Nanobody edits against a ricin B lectin domain-containing protein

The target is a ricin B lectin domain-containing protein from Plesiomonas shigelloides, with this sequence: MDIIQSEKEDVTACGNITAPMVAETYMIKNCQTGGVLADSHGKLVVYIGAEYPDQRWAFIQNDSGMKIVNIHNCRCIADSHGTPVVYSGENYADQYWIMEPTAKAGIFKFKNCENNTYLMADNNKACVDAGAEKPSMLWRVSLV

The starting binder is a nanobody, numbered sequentially along its chain: EVQLVESGGGLVQAGGSLRLSCVASGITGPFLLQAWYRQPPGNERDWVATILGSSTTYADSVKGRFTVSRDNAKNTLYLQMNSLEPEDTATYYCWDLKYDIWGQGTLVTVSS

The predicted pose of the binder on its target:
């Protein structure tokens, strides 16, 4: 009950981003570590453990590209000068990502539109890198 | 109960064109991402093109020759293939991320 009520309140708080895609949420799981992207109290982490609502993301597309938005708290993933963060507020170019397919269906890389960096995991830490593809740059996306 | 059915494959001469269709049935709600893959004879399945909302991306080998599009009213994904080459010979599959399902494929054969 508390989780359901909290999720509804967070979705309501995200009302200005209420494209039809907000009704569908996804888990984003790192193929190397097995951890999931989570907004842990305003910090983007790659979490291994129990399921929590802060692990659910919506993909919101507009004319500038695609944002990855945590439905629980309305923060989006950004690459702030080489540091992946979650952010709410003004709209900046480092908040847009390309969901690059791989040869394996359901597995993607996320390329930052401004910095051309790829989202990756270093253990429980989210990070980015612009270099050659690494196993930790691969993410499984699944509907939840 | 969700199904994807590809059609439009066949034999075509090099330099020719084909349009593939993928009709979805049993789907509720909007799509997020759909893609075309292909499996050349005796090889692994390769990614061809993806549509995410209105945004499209392509494998380097088909960029500029293939166009992916969608008719939301018909729940149909299309692949327009122009300037076909013998290396495009493959069974083409559509895939839907939301349901993680594949069609049965449609064979495209490009003769020299």
């Amino acid at each position: 009950m508390d989780i359901i009520q909290s999720e509804k309140e967070d979705v309501t708080a995200c009302g200005n981003i209420t494209a039809p895609m907000v009704a569908e949420t996804y888990m984003i799981k790192n193929c190397q570590t097995g951890g999931v992207l989570a907004d842990s109290h305003g910090k983007l982490v790659v979490y291994i453990g129990a399921e929590y609502p802060d692990q659910r993301w919506a993909f919101i597309q507009n004319d500038s590209g695609m944002k990855i938005v945590n439905i629980h708290n309305c923060r989006c993933i950004a690459d702030s000068h080489g540091t992946p963060v979650v952010y709410s507020g003004e709209n900046y170019a480092d908040q847009y990502w390309i969901m690059e397919p791989t040869a394996k269906a359901g597995i993607f890389k996320f390329k930052n539109c401004e910095n051309n960096t790829y989202l990756m995991a270093d253990n429980n830490k989210a990070c980015v890198d612009a270099g050659a593809e690494k196993p930790s740059m691969l993410w499984r996306v699944s509907l939840v | 109960e969700v199904q994807l059915v590809e059609s439009g494959g066949g034999l075509v001469q090099a330099g020719g064109s084909l349009r593939l269709s993928c009709v979805a049935s049993g789907i509720t709600g909007p799509f997020l991402l759909q893609a075309w893959y292909r499996q050349p004879p005796g090889n692994e399945r390769d990614w061809v093109a993806t549509i995410l909302g209105s945004s499209t991306t392509y494998a380097d080998s088909v960029k500029g020759r293939f166009t992916v599009s969608r008719d939301n009213a018909k729940n149909t994904l299309y692949l327009q293939m122009n300037s076909l080459e013998p290396e495009d010979t493959a069974t083409y599959y559509c895939w839907d991320l939301k349901y993680d399902i594949w069609g049965q494929g449609t064979l495209v054969t490009v003769s020299s």

All structures and binding effects described here come from computation, not from measurement.

The first candidate is K98H. In the binder's CDR3, K98 lies against target E24 and L143 and forms a salt bridge with E24. The predicted call is that the edit greatly reduces binding. No reliable bound arrangement emerges. Histidine is shorter than lysine and mostly uncharged at neutral pH, so it probably cannot sustain the salt bridge.

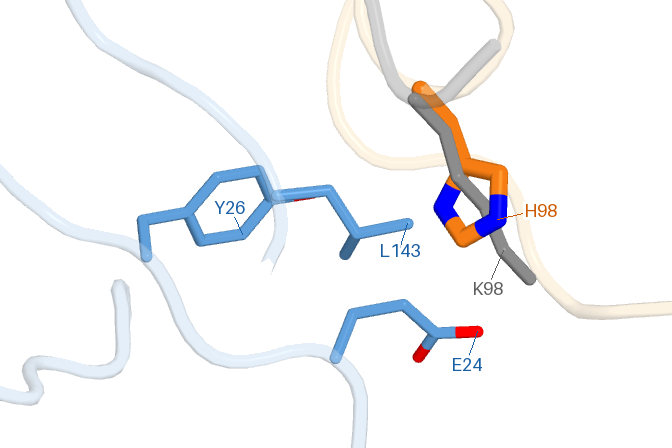
K98H beside target E24, Y26 and L143, with the old side chain in gray, the new one in orange and target residues in blue. Here and below, any dashes link polar atoms that lie close in one sampled model; the text counts only contacts that most of the models share.

L97D changes the neighboring CDR3 leucine, which rests on target F108 and V141. This variant is predicted to lose much of its affinity. The model cannot place it with confidence, plausibly because burying a carboxylate against those nonpolar side chains strips away its water without offering a polar partner.

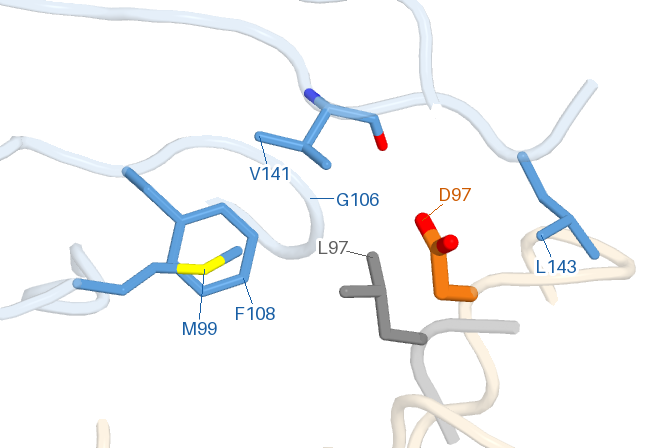
L97D with target M99, G106, F108, V141 and L143.

L32M+L33F alters adjacent CDR1 leucines. Binder L32 touches target Y26 and F59, while binder L33 touches target M99 and F108. Computed affinity shows no real departure from the parent sequence, the best design so far, which is retained. F33 keeps the leucine's partners, but M32 makes no lasting contact. Binder F31 takes over target Y26 and F59, and binder L52 loses target M66 and M99. These gains and losses may roughly cancel.

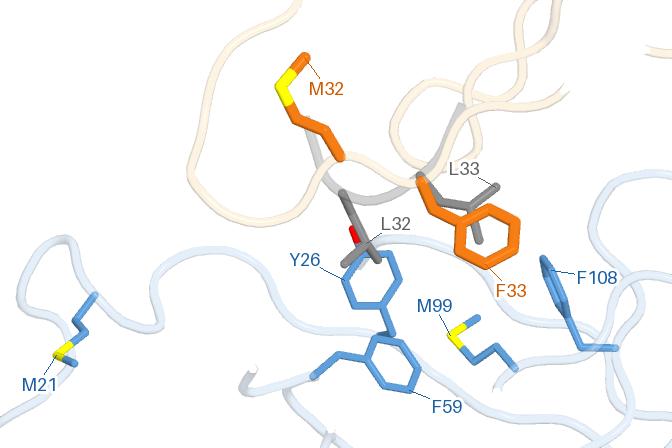
L32M+L33F with target M21, Y26, F59, M99 and F108.

T50G+L97F combines an edit in CDR2, where T50 meets target P101, with one at the leucine contacting target F108 and V141. With both on the binder, predicted binding is sharply down against the parent sequence. There is no dependable model of the complex. Glycine removes a contacting side chain and phenylalanine may crowd the leucine's site, but their effects cannot be separated.

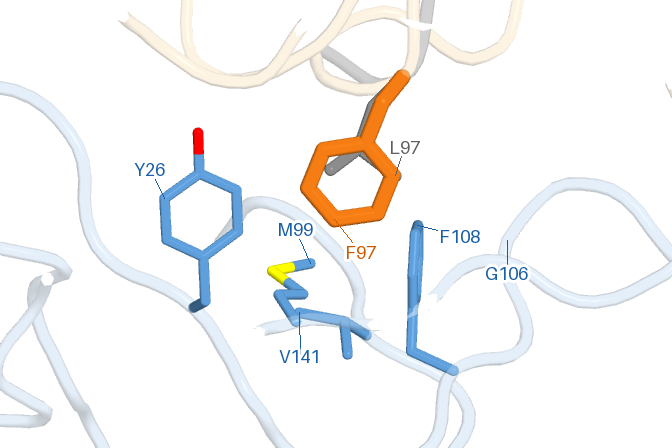
The L97F edit with target Y26, M99, G106, F108 and V141.

K98S puts a small polar residue in place of the lysine that pairs with target E24 and leans on target L143. Binding after this edit is expected to be worse than that of the parent sequence. S98 hydrogen-bonds to target E24 and Y26, and binder L97 gains contact with that tyrosine. These interactions may explain why serine costs less than histidine, though they apparently cannot replace the lysine's charge and reach.

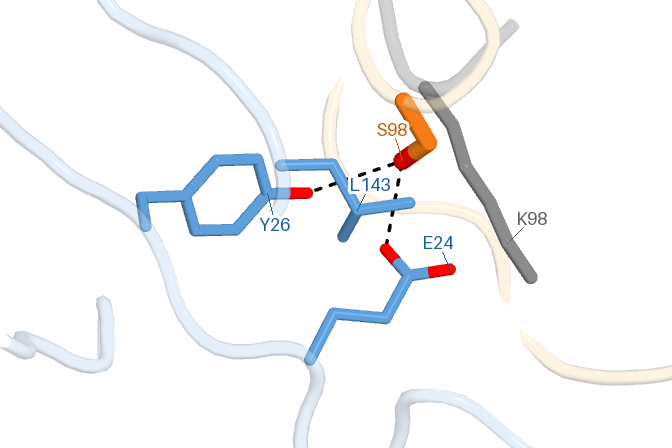
K98S with target E24, Y26 and L143.

L52W enlarges a CDR2 residue that sits against target M66 and M99 and has a backbone hydrogen bond with target Q61. The variant shows far poorer predicted binding. No trustworthy complex results, and a reasonable inference is that the indole is too bulky for the space beside the methionines.

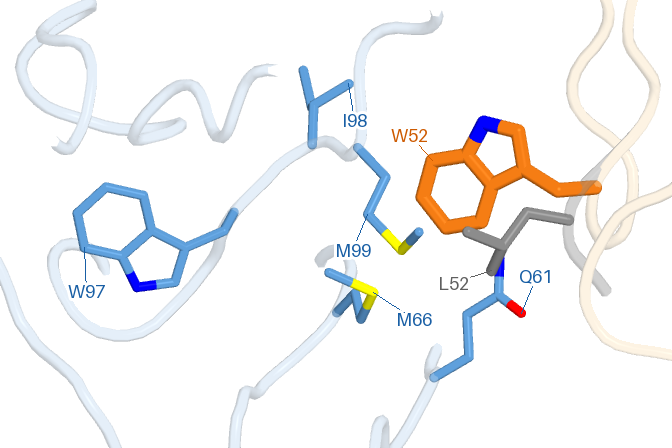
L52W with target Q61, M66, W97, I98 and M99.

L52I+S54Y exchanges that same leucine for its isomer and replaces binder S54, which only grazes target Q61. The predicted call is enhanced binding, and both edits enter the parent sequence. In this model I52 keeps target M66 and M99 but lacks the backbone hydrogen bond, and Y54 has no consistent partner. Binder L33 also loses target M99, and binder Y37 loses target A103. The contacts do not explain the gain, and neither edit can be credited alone.

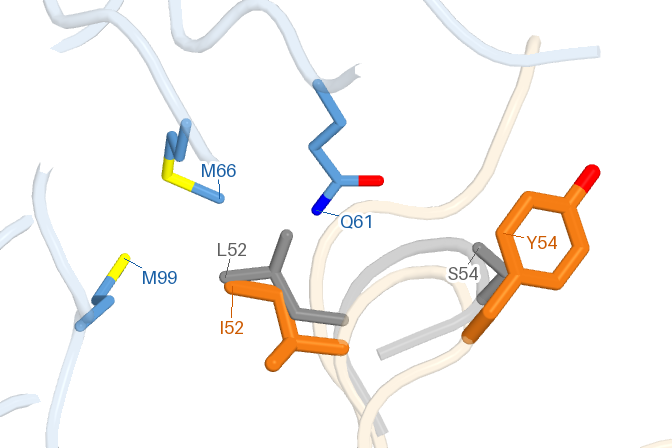
L52I+S54Y with target Q61, M66 and M99.

G29F adds an aromatic side chain to a CDR1 glycine that has only marginal contact with target E24. The variant is predicted to lose affinity. F29 finds no stable hold on the target, so the edit may restrict the loop's backbone while adding nothing to the interface.

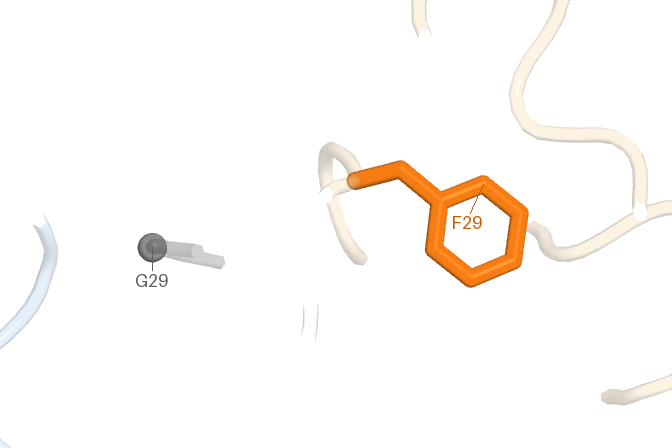
G29F, with the old binder laid onto the new pose and no target residue near enough to draw.

L97Y places a phenol ring where the binder's leucine meets target F108 and V141. Computed affinity declines steeply from that of the parent sequence. The binder's placement becomes uncertain. Tyrosine is longer, flatter and more polar than leucine, and probably fits this nonpolar site badly.

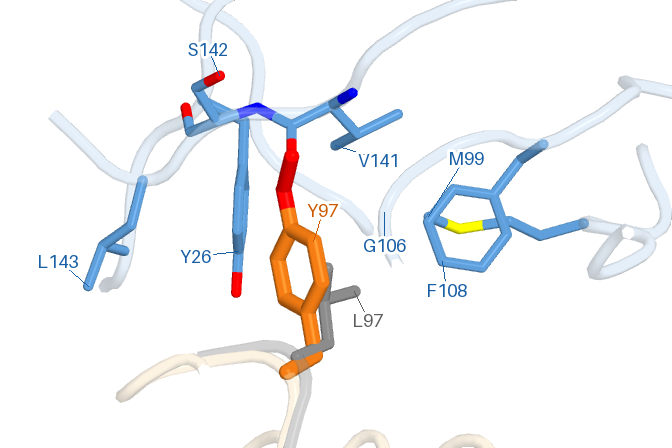
L97Y with target Y26, M99, G106, F108, V141, S142 and L143.

W95M replaces the CDR3 tryptophan that covers target A105, G106 and F108. With this edit on the binder, modelled binding is far down against the parent sequence. No convincing bound structure is found. The target's small alanine and glycine likely let a broad ring lie close to the loop backbone, coverage that a thin, flexible methionine cannot match.

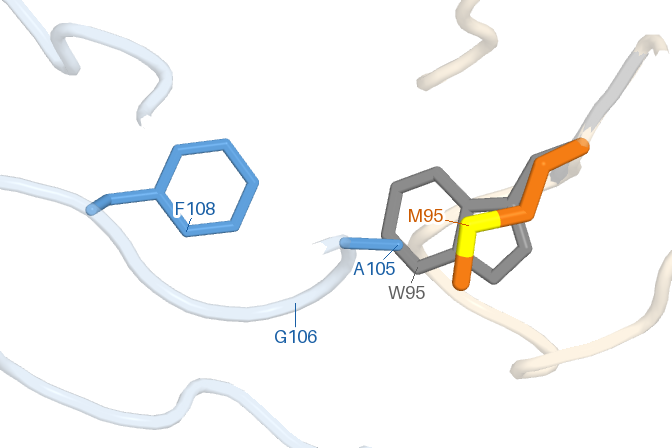
W95M laid onto the earlier design's pose, with target A105, G106 and F108.

L33V shortens a CDR1 residue whose partner in the current parent sequence is target F108. Predicted binding after the edit is better than that of the parent sequence, and V33 is carried forward. Valine still touches F108, while binder S55 gains a hydrogen bond to target Q61 and binder L97 reaches target Y26. The compact side chain may let the surrounding loops settle more favorably, although the earlier paired candidate containing F33 suggests that size is not the whole story.

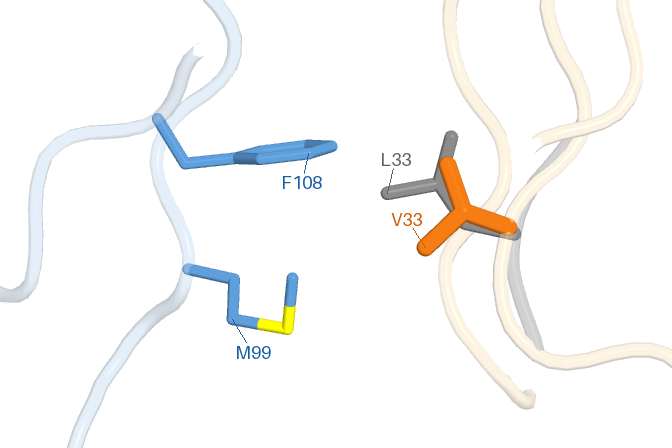
L33V with target M99 and F108.

F31L changes a CDR1 phenylalanine that has no persistent contact with the target. The variant shows poorer computed binding. L31 makes no steady contact either, but its binder neighbor L32 loses target Y26. The phenylalanine may therefore act indirectly, supporting the loop shape that presents residue 32.

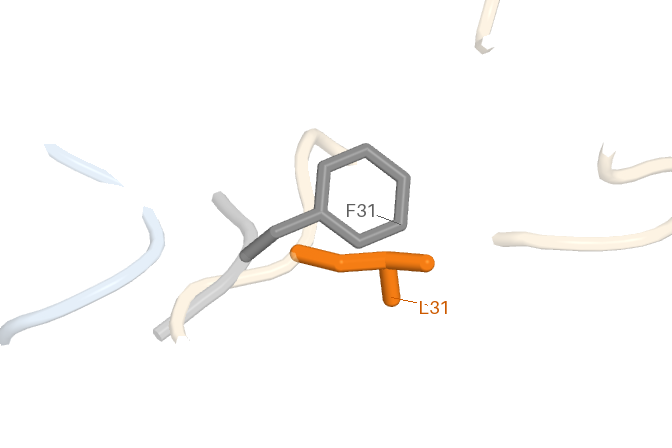
F31L, with no target residue near enough to draw.

L97I moves the branch point of the leucine that now contacts target Y26, F108 and V141. The predicted call is reduced binding. I97 keeps all those partners and binder W47 gains target A103, but the hydrogen bond from binder S55 to target Q61 disappears. Branching nearer the backbone may shift how the whole binder sits, at a cost felt in CDR2.

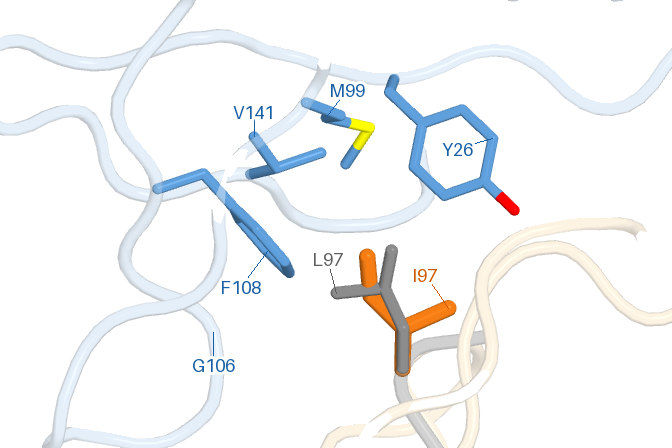
L97I with target Y26, M99, G106, F108 and V141.

W95V puts a small branched residue in place of the tryptophan, which at this stage lies over target A105 and G106. The variant is expected to lose a great deal of affinity. As with methionine, the model settles on no reliable complex. Both replacements are nonpolar, which suggests that the ring's area and shape matter beyond simple hydrophobicity.

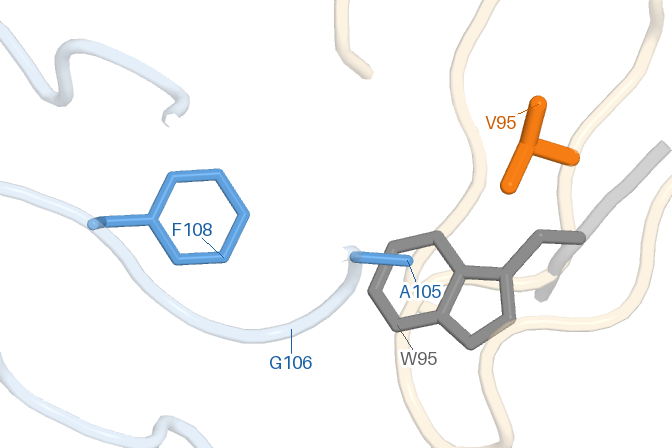
W95V with target A105, G106 and F108.

V33L+I52P restores leucine at the binder position facing target F108 and introduces proline where I52 touches target M99. Computed affinity marks a large decline from the parent sequence. L33 still meets F108, but P52 leaves M99 and merely brushes target Q61. Binder Y54 loses a backbone hydrogen bond with Q61 that is present in the parent sequence, binder S55 also loses its bond to Q61, and binder L97 parts from target Y26. Undoing L33V probably explains some of the decline, and proline may add to it by distorting CDR2.

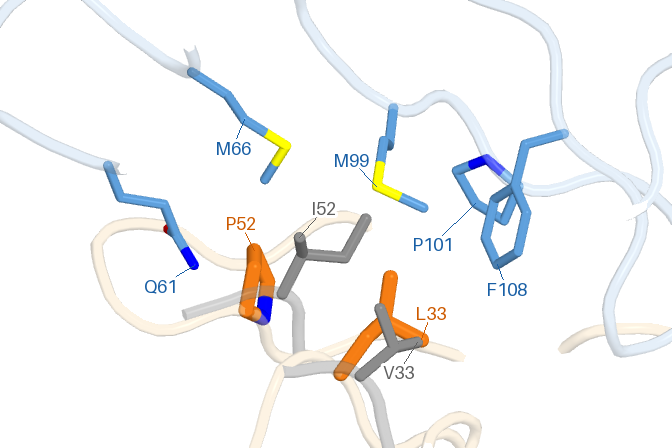
V33L+I52P with target Q61, M66, M99, P101 and F108.

G53Y+L97R changes a CDR2 glycine at the edge of target Q61 along with the leucine against target Y26, F108 and V141. With these edits on the binder, predicted binding falls far below that of the parent sequence. No credible pose is available to inspect. A long, charged arginine seems ill suited to the nonpolar site, but replacing the loop glycine could also contribute.

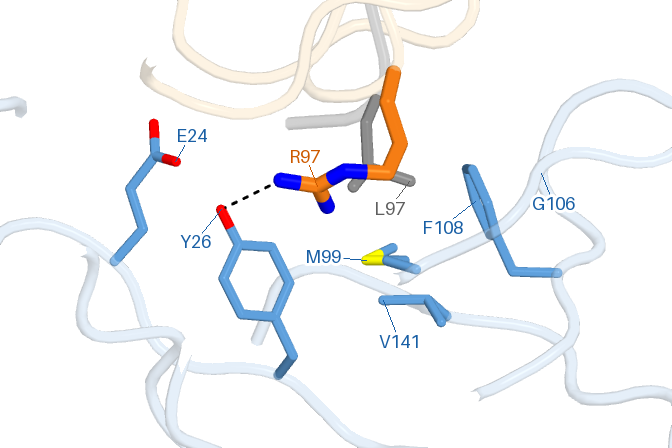
The L97R edit with target E24, Y26, M99, G106, F108 and V141.

K98Y substitutes an aromatic residue for the lysine that contacts target L143 and forms the salt bridge with target E24. Binding afterward is predicted to be much worse than that of the parent sequence. The complex cannot be modelled confidently. Every replacement tried here gives up lysine's full charge, and both rings fare worse than serine, suggesting an added penalty for rigid bulk.

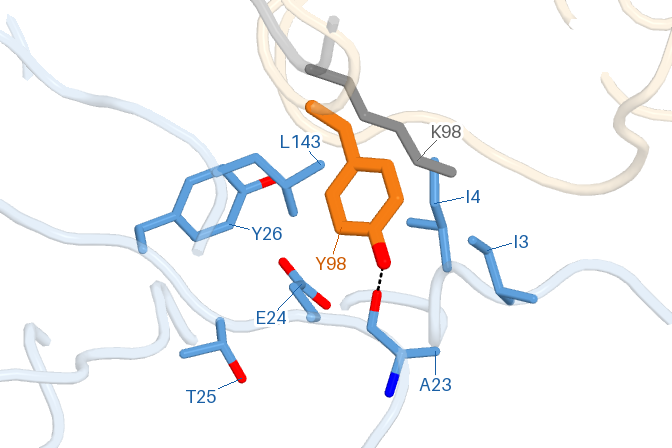
K98Y with target I3, I4, A23, E24, T25, Y26 and L143.

L32F introduces a ring at the CDR1 leucine that lies against target Y26 and F59. The variant shows better predicted binding and becomes the parent sequence. F32 keeps both aromatic partners and extends to target M99, although binder L97 loses target Y26. The larger ring probably covers this aromatic and methionine surface more fully than leucine, whereas the flexible methionine tried earlier alongside L33F did not stay on it.

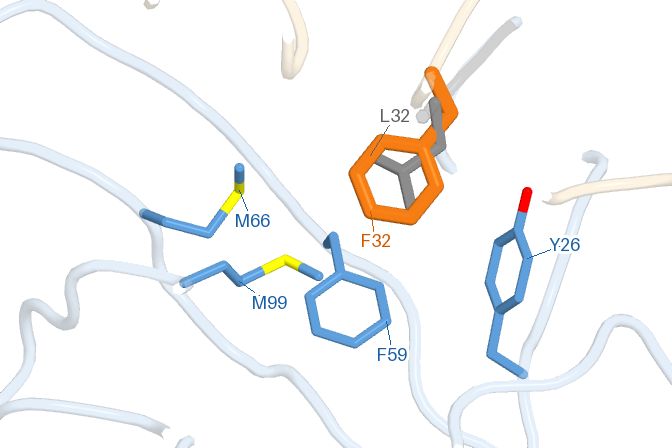
L32F with target Y26, F59, M66 and M99.

The best design overall carries L32F+L33V+L52I+S54Y. It is predicted to bind far better than the starting nanobody, and its interface is modelled with confidence. Its sequence is: EVQLVESGGGLVQAGGSLRLSCVASGITGPFFVQAWYRQPPGNERDWVATIIGYSTTYADSVKGRFTVSRDNAKNTLYLQMNSLEPEDTATYYCWDLKYDIWGQGTLVTVSS

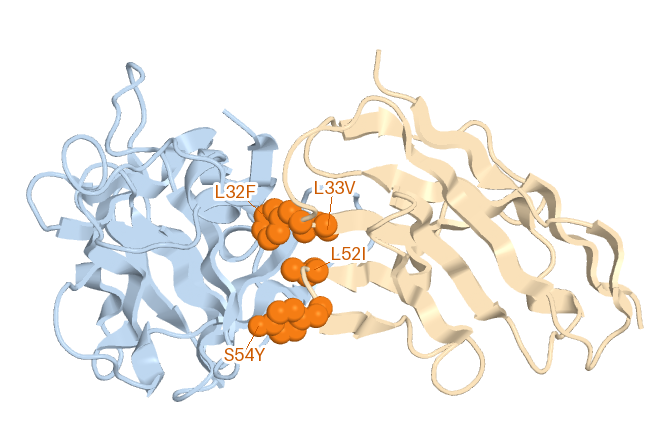
The whole final complex, with the target in pale blue, the binder in pale orange and side chains that differ from the start as orange spheres.

The predictions favor a binder that covers the target's nonpolar strand surface with closely fitted side chains. That means phenylalanine at binder position 32 against target Y26, F59 and M99, valine at 33 against target F108, and leucine at 97 against target F108 and V141. Position 97 is especially demanding, since even isoleucine lowers predicted binding. At the target's loops, the favored binder residues are W95, a broad ring over target A105 and G106, and K98, a long, positively charged side chain that pairs with target E24 and also reaches nearby L143.

In CDR2, the predictions favor a medium aliphatic residue at 52 against target M99 and a loop shape that allows hydrogen bonding to target Q61. In the final model, binder I52 and Y54 have backbone hydrogen bonds with Q61, and binder S55 also bonds to it, though the benefit of I52 and Y54 is established only as a pair. Binder W47, T50 and T57 gather around target P101, binder Y37 bonds to the backbone of target T102 and A105, and binder W102 rests on A105. None of these supporting positions is edited alone, so their preferences remain open.

The predictions argue against charged or aromatic residues at binder position 97, smaller side chains at 95, loss of the charge at 98 (especially to a ring), and tryptophan or probably proline at 52. They also favor keeping binder G29 and F31, where edits cost predicted affinity even though these residues make little direct contact with the target.